The target is a PBS lyase HEAT domain protein repeat-containing protein from Oscillatoriales: MVSISSWSKKEIIIHKLRHHIHSAAAEFAISPEIVGGIILDELQRRGFKDDWEEIIARIFPRLVYWANWSIGVAQFKPKTAELVYSELLDDYPRPVAIVRSLLDDALSCRLVAAYCRYIINLWKPVYPQAENTNIDQNGARLLGTLYSLEATGTWGVNDNPIFNDRGEGIVSSMPKIRQLIQD

The starting design is a 91-residue minibinder: MKKLLLEATAPFPADEDSDDDDDEDAGTMTLIVEATEDDDGDITVDINVEIAAKNAEAAQARLDRIRENVKALAKEYGIKITLHERIILRN

A model of the two together, with the target as the first chain:
Amino acid sequence: MVSISSWSKKEIIIHKLRHHIHSAAAEFAISPEIVGGIILDELQRRGFKDDWEEIIARIFPRLVYWANWSIGVAQFKPKTAELVYSELLDDYPRPVAIVRSLLDDALSCRLVAAYCRYIINLWKPVYPQAENTNIDQNGARLLGTLYSLEATGTWGVNDNPIFNDRGEGIVSSMPKIRQLIQD
Amino acid sequence: MKKLLLEATAPFPADEDSDDDDDEDAGTMTLIVEATEDDDGDITVDINVEIAAKNAEAAQARLDRIRENVKALAKEYGIKITLHERIILRN
């Protein structure tokens, strides 16, 4: 069993989210390691500004919705969440409710997994490898690349997607994520 | 010393909790946040809120609610938050 004392602060956060990550991944039939990898990547990019954006989102949720700030543990944008709610969850929450859901850890993990499924569903008709989100597989690379970009990619949906360094980095972290999210 | 400046402008409803977006008289809210962390790790935050609205009473009611939310969050996070408020009446 790997010692928790060797983990970074942000890796400890991933471990604390493990049940939310597993539940979200199971709901949308994707690997839990890519969900955790995306979230860890976002946590590692957070700085002082992002902590204050969450405080502002609690005071001024409509402002954050209109400004479309990335907030929460997964750094989700309200308008991306609105898309996922409507397209995957058949749900139409109002702007304040959308912003509040991004500040909830369990709902944030769920939205990451739902957005991953949205991306897979866009790509799988022409790129069936998108469905395989296991460690080192191209579905994981696709998700790691596109989570922070447009879901259709720079060149639109096609049968030969381009993977970027951010996506490769996320995929390379997945074995560590597996360790972090086990009981 | 770390410093942060955030600036945004958005419309606001007369009642933020209602989620009703069709109130065309609600007004516009501008937010400026300046946060500083000193060498001892102490954080101070200055929030400037400006509401441009036709209805001063509605704008003041919204500011009162913002003030209570800011007070609660300052206590929750153990930080000093100074709120500067301004209402601009528009024609």
């Amino acid at each position: 069993m790997v010692s928790i004392s060797s983990w970074s602060k942000k890796e400890i956060i991933i471990h604390k989210l493990r049940h939310h990550i597993h539940s979200a991944a199971a709901e949308f039939a994707i690997s839990p390691e890519i969900v955790g990898g995306i979230i860890l990547d976002e946590l590692q990019r957070r700085g002082f500004k992002d902590d204050w954006e969450e405080i502002i989102a609690r005071i001024f949720p409509r402002l954050v919705y209109w400004a479309n700030w990335s907030i929460g543990v997964a750094q989700f944008k309200p308008k991306t969440a609105e898309l996922v709610y409507s397209e995957l969850l058949d749900d139409y929450p109002r702007p304040v409710a959308i912003v509040r859901s991004l500040l909830d850890d369990a709902l944030s993990c769920r939205l990451v997994a739902a957005y991953c499924r949205y991306i897979i569903n866009l790509w799988k008709p022409v790129y069936p490898q998108a469905e395989n989100t296991n460690i080192d597989q191209n579905g994981a690379r696709l998700l790691g690349t596109l989570y922070s970009l447009e879901a259709t990619g720079t060149w639109g949906v096609n049968d030969n997607p381009i993977f970027n360094d951010r996506g490769e980095g996320i995929v390379s972290s997945m074995p560590k994520i597996r360790q972090l999210i086990q009981d | 010393m770390k410093k942060l400046l955030l600036e945004a402008t958005a419309p606001f409803p007369a009642d933020e909790d209602s989620d009703d977006d069709d109130d065309e008289d609600a007004g516009t809210m501008t937010l400026i946040v300046e946060a500083t962390e000193d060498d001892d790790g102490d954080i101070t935050v200055d929030i400037n809120v400006e509401i441009a609205a036709k209805n001063a009473e509605a704008a003041q009611a919204r500011l009162d609610r913002i003030r209570e939310n800011v007070k609660a969050l300052a206590k929750e996070y153990g930080i000093k938050i100074t709120l500067h408020e301004r209402i601009i009446l528009r024609n």

The target's site is mostly helical, with a hydrophobic surface formed by Phe48, Trp52, Ile55, Ile56, Ile59, Phe60, Leu63, Trp66 and Trp69, and positive charge from Arg58, Arg62, Arg94 and Arg100. The binder meets it with three strands, a helix and an acidic loop. All structures and binding effects here are inferred by computation, not observed. Each candidate adds binder mutations to the current lead, initially the starting design.

## Candidate 1

What happens with arginine in place of Met29 and valine in place of Ile66?

Prediction: The pair is strongly favored by the calculation and becomes the current lead. Met29 lies against target Phe60, whereas Arg29 only grazes target Arg62 and Leu63. The smaller Val66 still meets Phe60. The binder also shifts, bringing its Leu6 to target Trp52 and its Asp25 into a hydrogen bond with the target's Arg62 backbone, which may explain the gain.

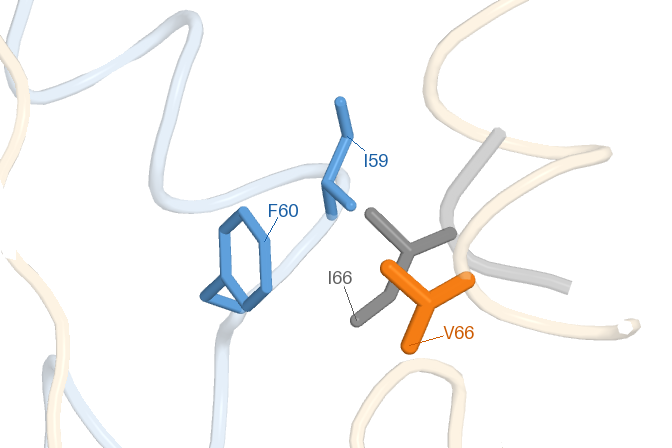
Valine (orange) in place of Ile66 (gray), with target Ile59 and Phe60 in blue. Each close-up shows one of several predicted models, with close polar atoms joined by dashes; only those that persist from model to model count as bonds in the text.

## Candidate 2

How does the loop take isoleucine in place of Pro11 and valine in place of Asp25?

Prediction: These mutations are expected to hurt badly, and no reliable binding arrangement emerges. In the current lead, Pro11 rests on target Trp66, while Asp25 hydrogen-bonds to the target backbone at Arg62 and Leu63. Valine's side chain cannot make those bonds, and losing proline may loosen the loop.

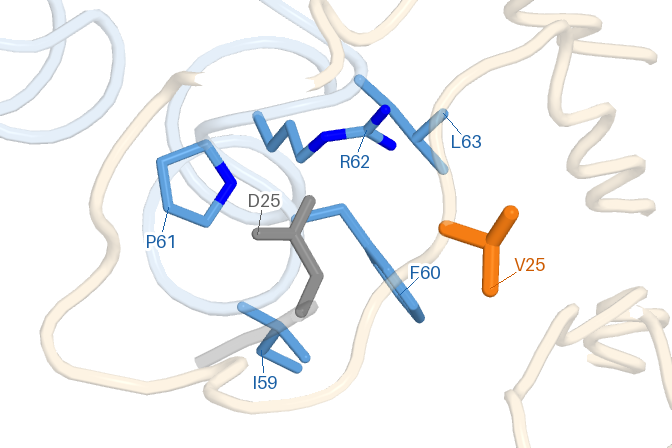
Valine in place of Asp25, overlaid on the earlier pose beside target Phe60, Arg62 and Leu63.

## Candidate 3

What about methionine in place of Asp25 and phenylalanine in place of Leu31?

Prediction: This candidate comes out far behind and cannot be placed with confidence. Methionine gives up aspartate's hydrogen bonds, and phenylalanine may crowd the spot where Leu31, on the second strand, meets target Phe60 and Leu63.

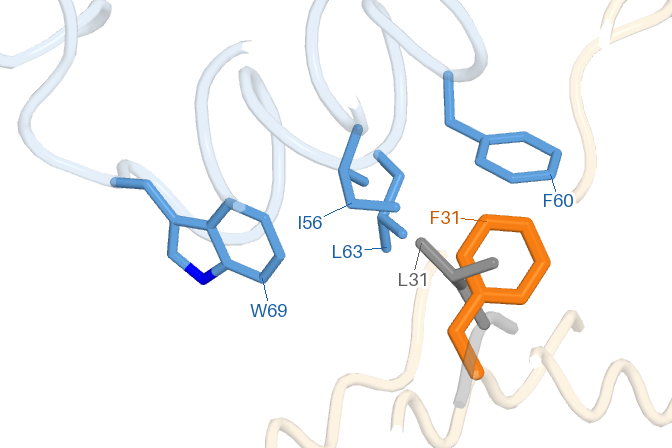
Phenylalanine in place of Leu31, near target Phe60 and Leu63.

## Candidate 4

What follows from threonine in place of Ile43 and isoleucine in place of Leu73?

Prediction: Together they are predicted to boost binding greatly, and both are carried forward. On the third strand, Thr43 settles against target Trp52, which Ile43 hardly reaches. Helix position 73 keeps target Ile59 and trades Ile55 for Arg58, while binder Lys2 gains target Phe48. Better fit may matter more here than added hydrophobicity.

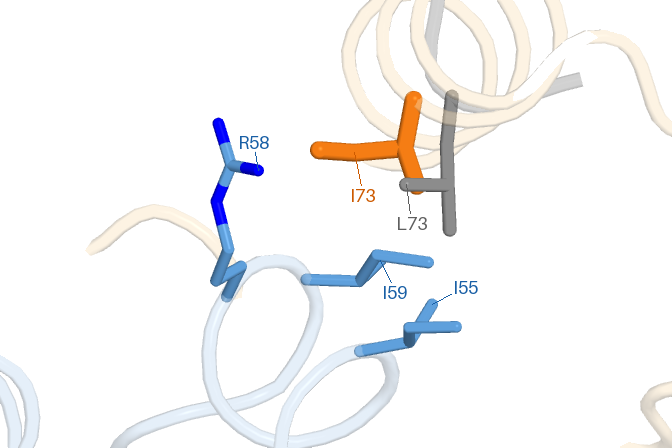
Isoleucine in place of Leu73, with target Ile55, Arg58 and Ile59.

## Candidate 5

How does the helix fare with lysine in place of Asn69 and isoleucine in place of Val70?

Prediction: The calculation strongly disfavors the pair. Asn69 only brushes target Ile59; Lys69 hydrogen-bonds to the target backbone there and at Arg58, and position 70 still meets Ile59. However, contacts with target Trp69, Val96 and Pro61 vanish elsewhere, perhaps outweighing the new bonds.

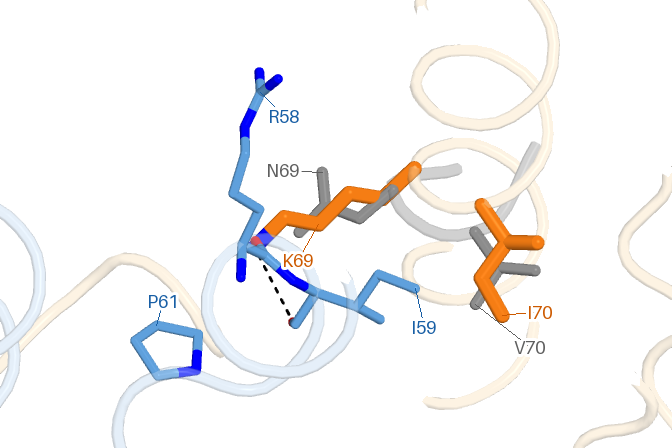
Lysine and isoleucine in place of Asn69 and Val70, near target Arg58, Ile59 and Pro61.

## Candidate 6

What would tyrosine in place of Leu31 and aspartate in place of Glu76 do?

Prediction: They are predicted to be highly deleterious, leaving no dependable model of the complex. Tyrosine brings bulk and a hydroxyl to a hydrophobic contact, and aspartate may be too short to keep Glu76's salt bridge with target Arg58.

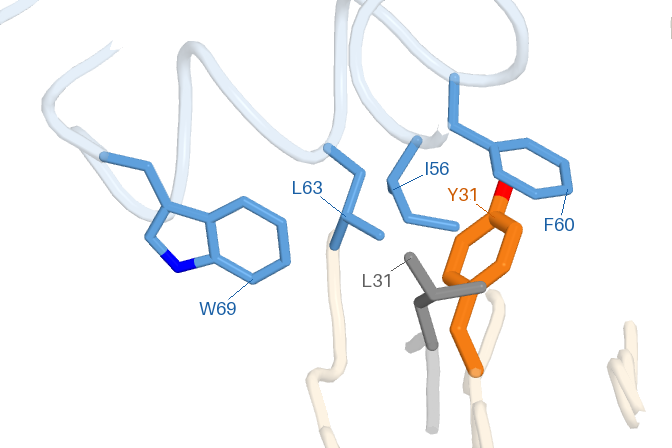
Tyrosine in place of Leu31, near target Phe60 and Leu63.

## Candidate 7

And tyrosine in place of Leu4, with valine in place of Leu31?

Prediction: This combination is predicted to diminish binding sharply. Position 4 keeps target Phe48, Lys49 and Trp52, and position 31 keeps Phe60 and Leu63. Although the loop gains contacts, binder Leu6 loses target Lys49, Trp52 and Glu53, suggesting that the first strand sits less well.

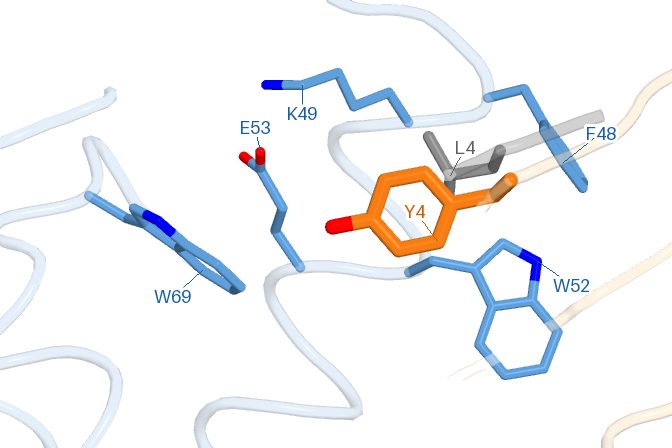
Tyrosine in place of Leu4, beside target Phe48, Lys49 and Trp52.

## Candidate 8

What comes of histidine in place of Asn69 and leucine in place of Ile73?

Prediction: The design falls far behind in the prediction. His69 makes fuller contact with target Ile59, but position 73 exchanges target Arg58 and Ile59 for Ile55. The cost may lie in lost salt bridges, from binder Asp23 to target Arg94 and binder Glu76 to target Arg58.

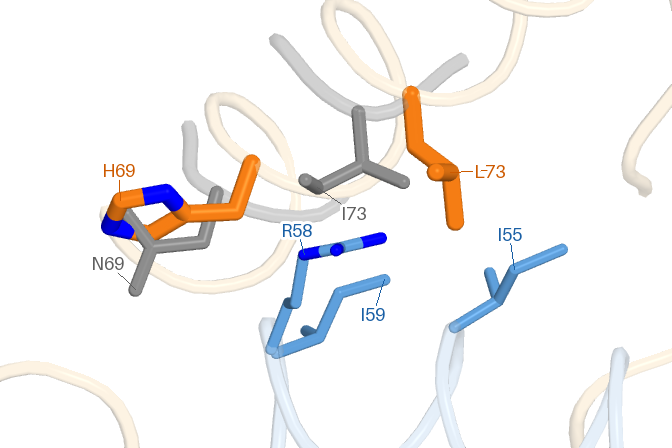
Histidine and leucine in place of Asn69 and Ile73, with target Ile55, Arg58 and Ile59.

## Candidate 9

Do threonine in place of Lys2 and leucine in place of Asp23 help or hurt?

Prediction: They are expected to hurt greatly. Lys2 leans on target Phe48, while Asp23 pairs with target Arg94 and touches Val96. Neither replacement holds a lasting contact, and leucine has no charge to offer the arginine.

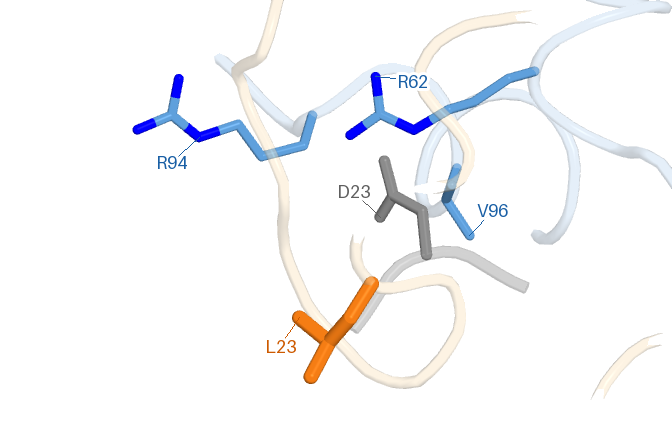
Leucine in place of Asp23, near target Arg94 and Val96.

## Candidate 10

What if the loop carries threonine in place of Asp19 and serine in place of Asp23?

Prediction: This too is heavily disfavored by the calculation. Position 19 loses its faint contact with target Arg62 and Arg94. Ser23 keeps target Val96 but not the salt bridge, suggesting that polarity cannot substitute for charge.

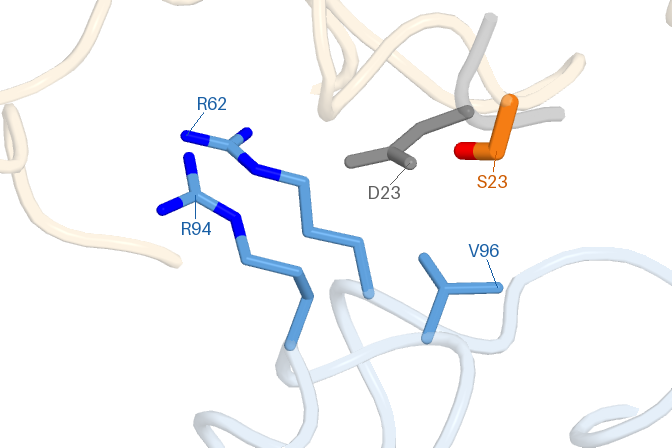
Serine in place of Asp23, near target Arg94 and Val96.

## Candidate 11

How does the first strand respond to arginine in place of Lys2 and valine in place of Ala8?

Prediction: The mutations are predicted to be deleterious. Arg2 retains target Phe48, and Val8 adds target Leu63, Trp66 and Ala67 to alanine's contact with Trp69. These contacts do not explain the setback.

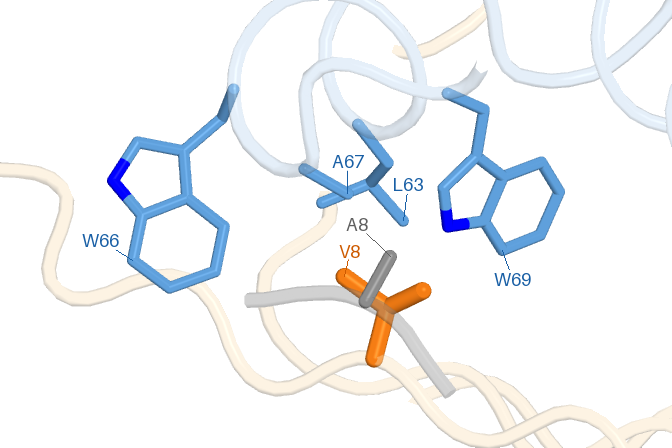
Valine in place of Ala8, among target Leu63, Trp66, Ala67 and Trp69.

## Candidate 12

What is the effect of aspartate in place of Ala10 and arginine in place of Leu31?

Prediction: Binding is predicted to diminish severely, and the binder's placement becomes uncertain. Ala10 ordinarily meets target Trp66, and Leu31 meets target Phe60 and Leu63. Burying charges against these hydrophobic residues is probably costly.

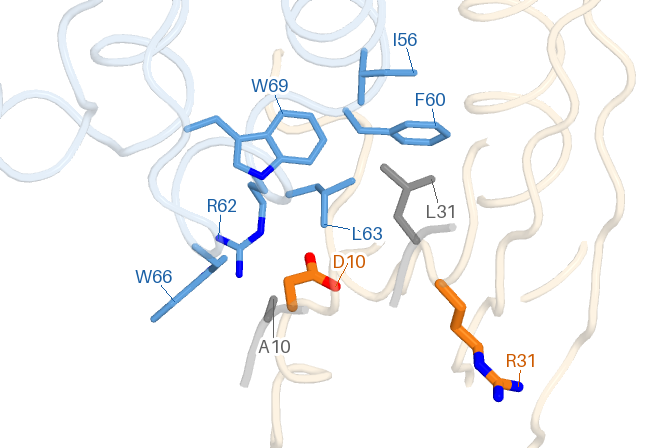
Aspartate and arginine in place of Ala10 and Leu31, near target Phe60, Leu63 and Trp66.

## Candidate 13

What about isoleucine in place of Ala35 and glutamate in place of Ala74?

Prediction: The pair is predicted to be beneficial and joins the current lead. Position 35 touches target Trp52 before and after, and isoleucine may cover that ring more fully. Neither residue at 74 steadily contacts the target, though an indirect contribution remains possible.

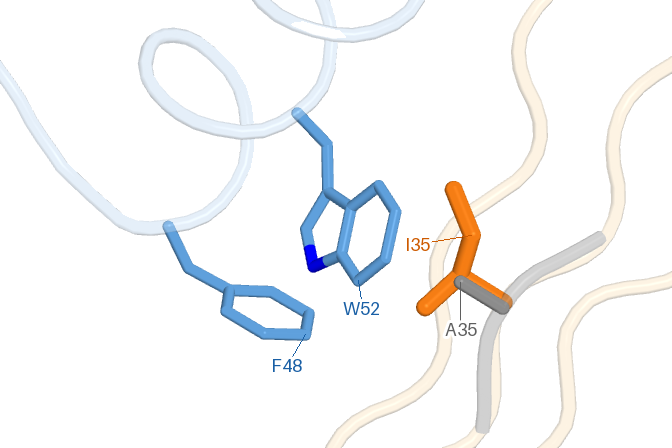
Isoleucine in place of Ala35, with target Phe48 and Trp52.

## Candidate 14

Where do glutamate in place of Gly27 and phenylalanine in place of Val33 leave the design?

Prediction: It comes out far behind. Position 27 still only skims target Arg62, while Phe33 reaches target Trp52 as well as valine's partner, Ile56. The helix gains contacts, but binder Leu6 loses target Trp52 and Glu53, and binder Asp23 loses its salt bridge. The larger ring may displace its neighbors.

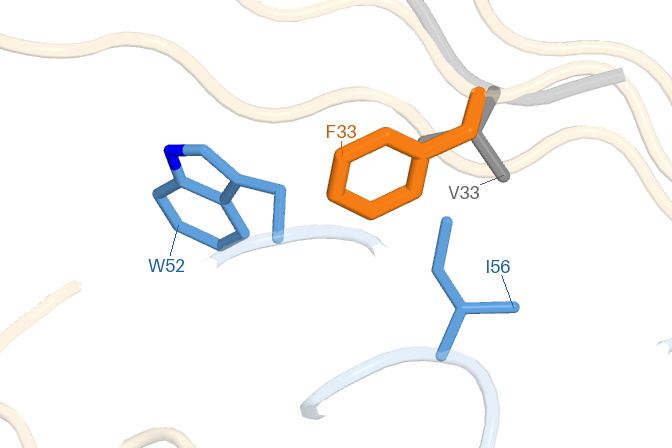
Phenylalanine in place of Val33, with target Trp52 and Ile56.

## Candidate 15

What happens with asparagine in place of Asp20 and proline in place of Glu37?

Prediction: The calculation disfavors them. Position 20 stays marginally in touch with target Arg94, and position 37 stays on target Phe48. Despite gains elsewhere, binder Asp23 loses its salt bridge and binder Thr43 leaves target Trp52, which may tip the balance.

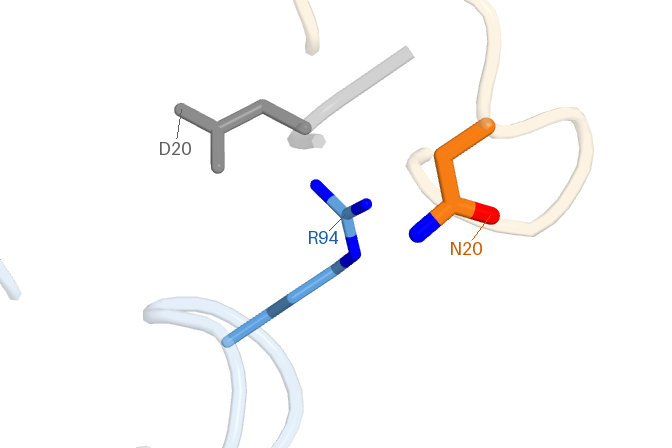
Asparagine in place of Asp20 near target Arg94, with the old binder overlaid on the new pose.

## Candidate 16

How do leucine in place of Thr30 and tryptophan in place of Ile35 fare?

Prediction: They are expected to hurt substantially. Position 30 scarcely meets target Leu63 either way. Trp35 keeps target Trp52 and adds Phe48, but binder Thr43 loses Trp52, possibly through crowding.

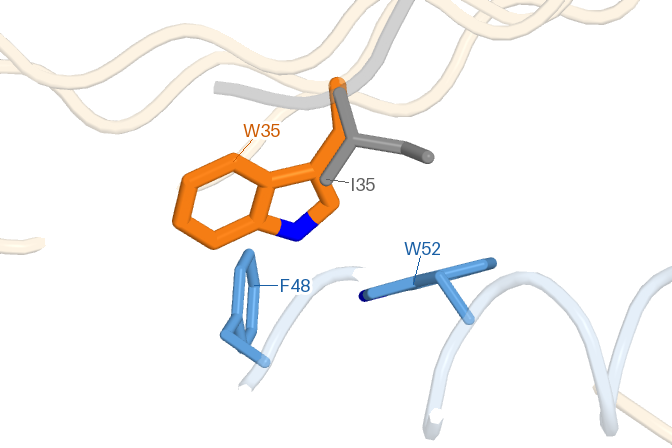
Tryptophan in place of Ile35, with target Phe48 and Trp52.

## What the target wants

Candidate 13 is the best design overall, far ahead of the start in the prediction: MKKLLLEATAPFPADEDSDDDDDEDAGTRTLIVEITEDDDGDTTVDINVEIAAKNAEAAQARLDRVRENVKAIEKEYGIKITLHERIILRN

It carries Arg29, Ile35, Thr43, Val66, Ile73 and Glu74, and its interface is modelled with confidence.

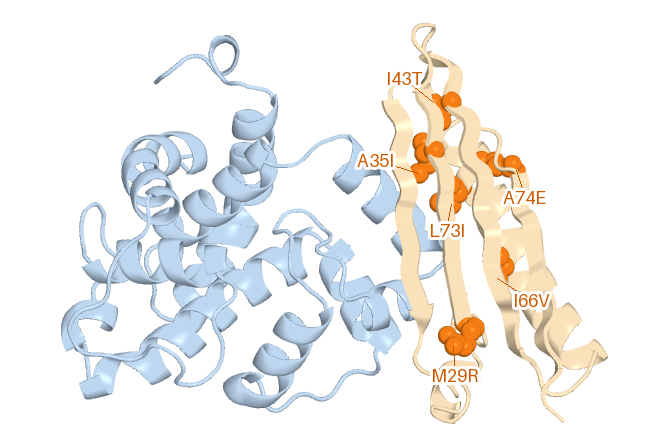
The final complex, with the target pale blue, the binder pale orange and changed side chains as orange spheres.

The predictions favor modestly sized, mostly aliphatic side chains against the target's hydrophobic surface. Binder Leu4, Leu6, Ile35, Thr43 and Val45 gather around target Trp52. Binder Leu31, Val49 and Val66 meet target Phe60, and binder Val33, Val70 and Ile73 cover target Ile56 and Ile59. Alanines at binder positions 8 and 10 face target Leu63 and Trp66.

They also favor acidic partners for the arginines: binder Asp23, Glu24 and Glu76 pair with target Arg94, Arg100 and Arg58, respectively, while binder Asp25 hydrogen-bonds to the target backbone.

Because mutations come in pairs, individual effects remain inferences. Still, the predictions argue against replacing binder Leu31, removing the aspartates at 23 or 25, or putting aromatic rings at 4, 33 or 35. Extra local contact tends to be disfavored when established contacts are lost elsewhere, especially the salt bridges.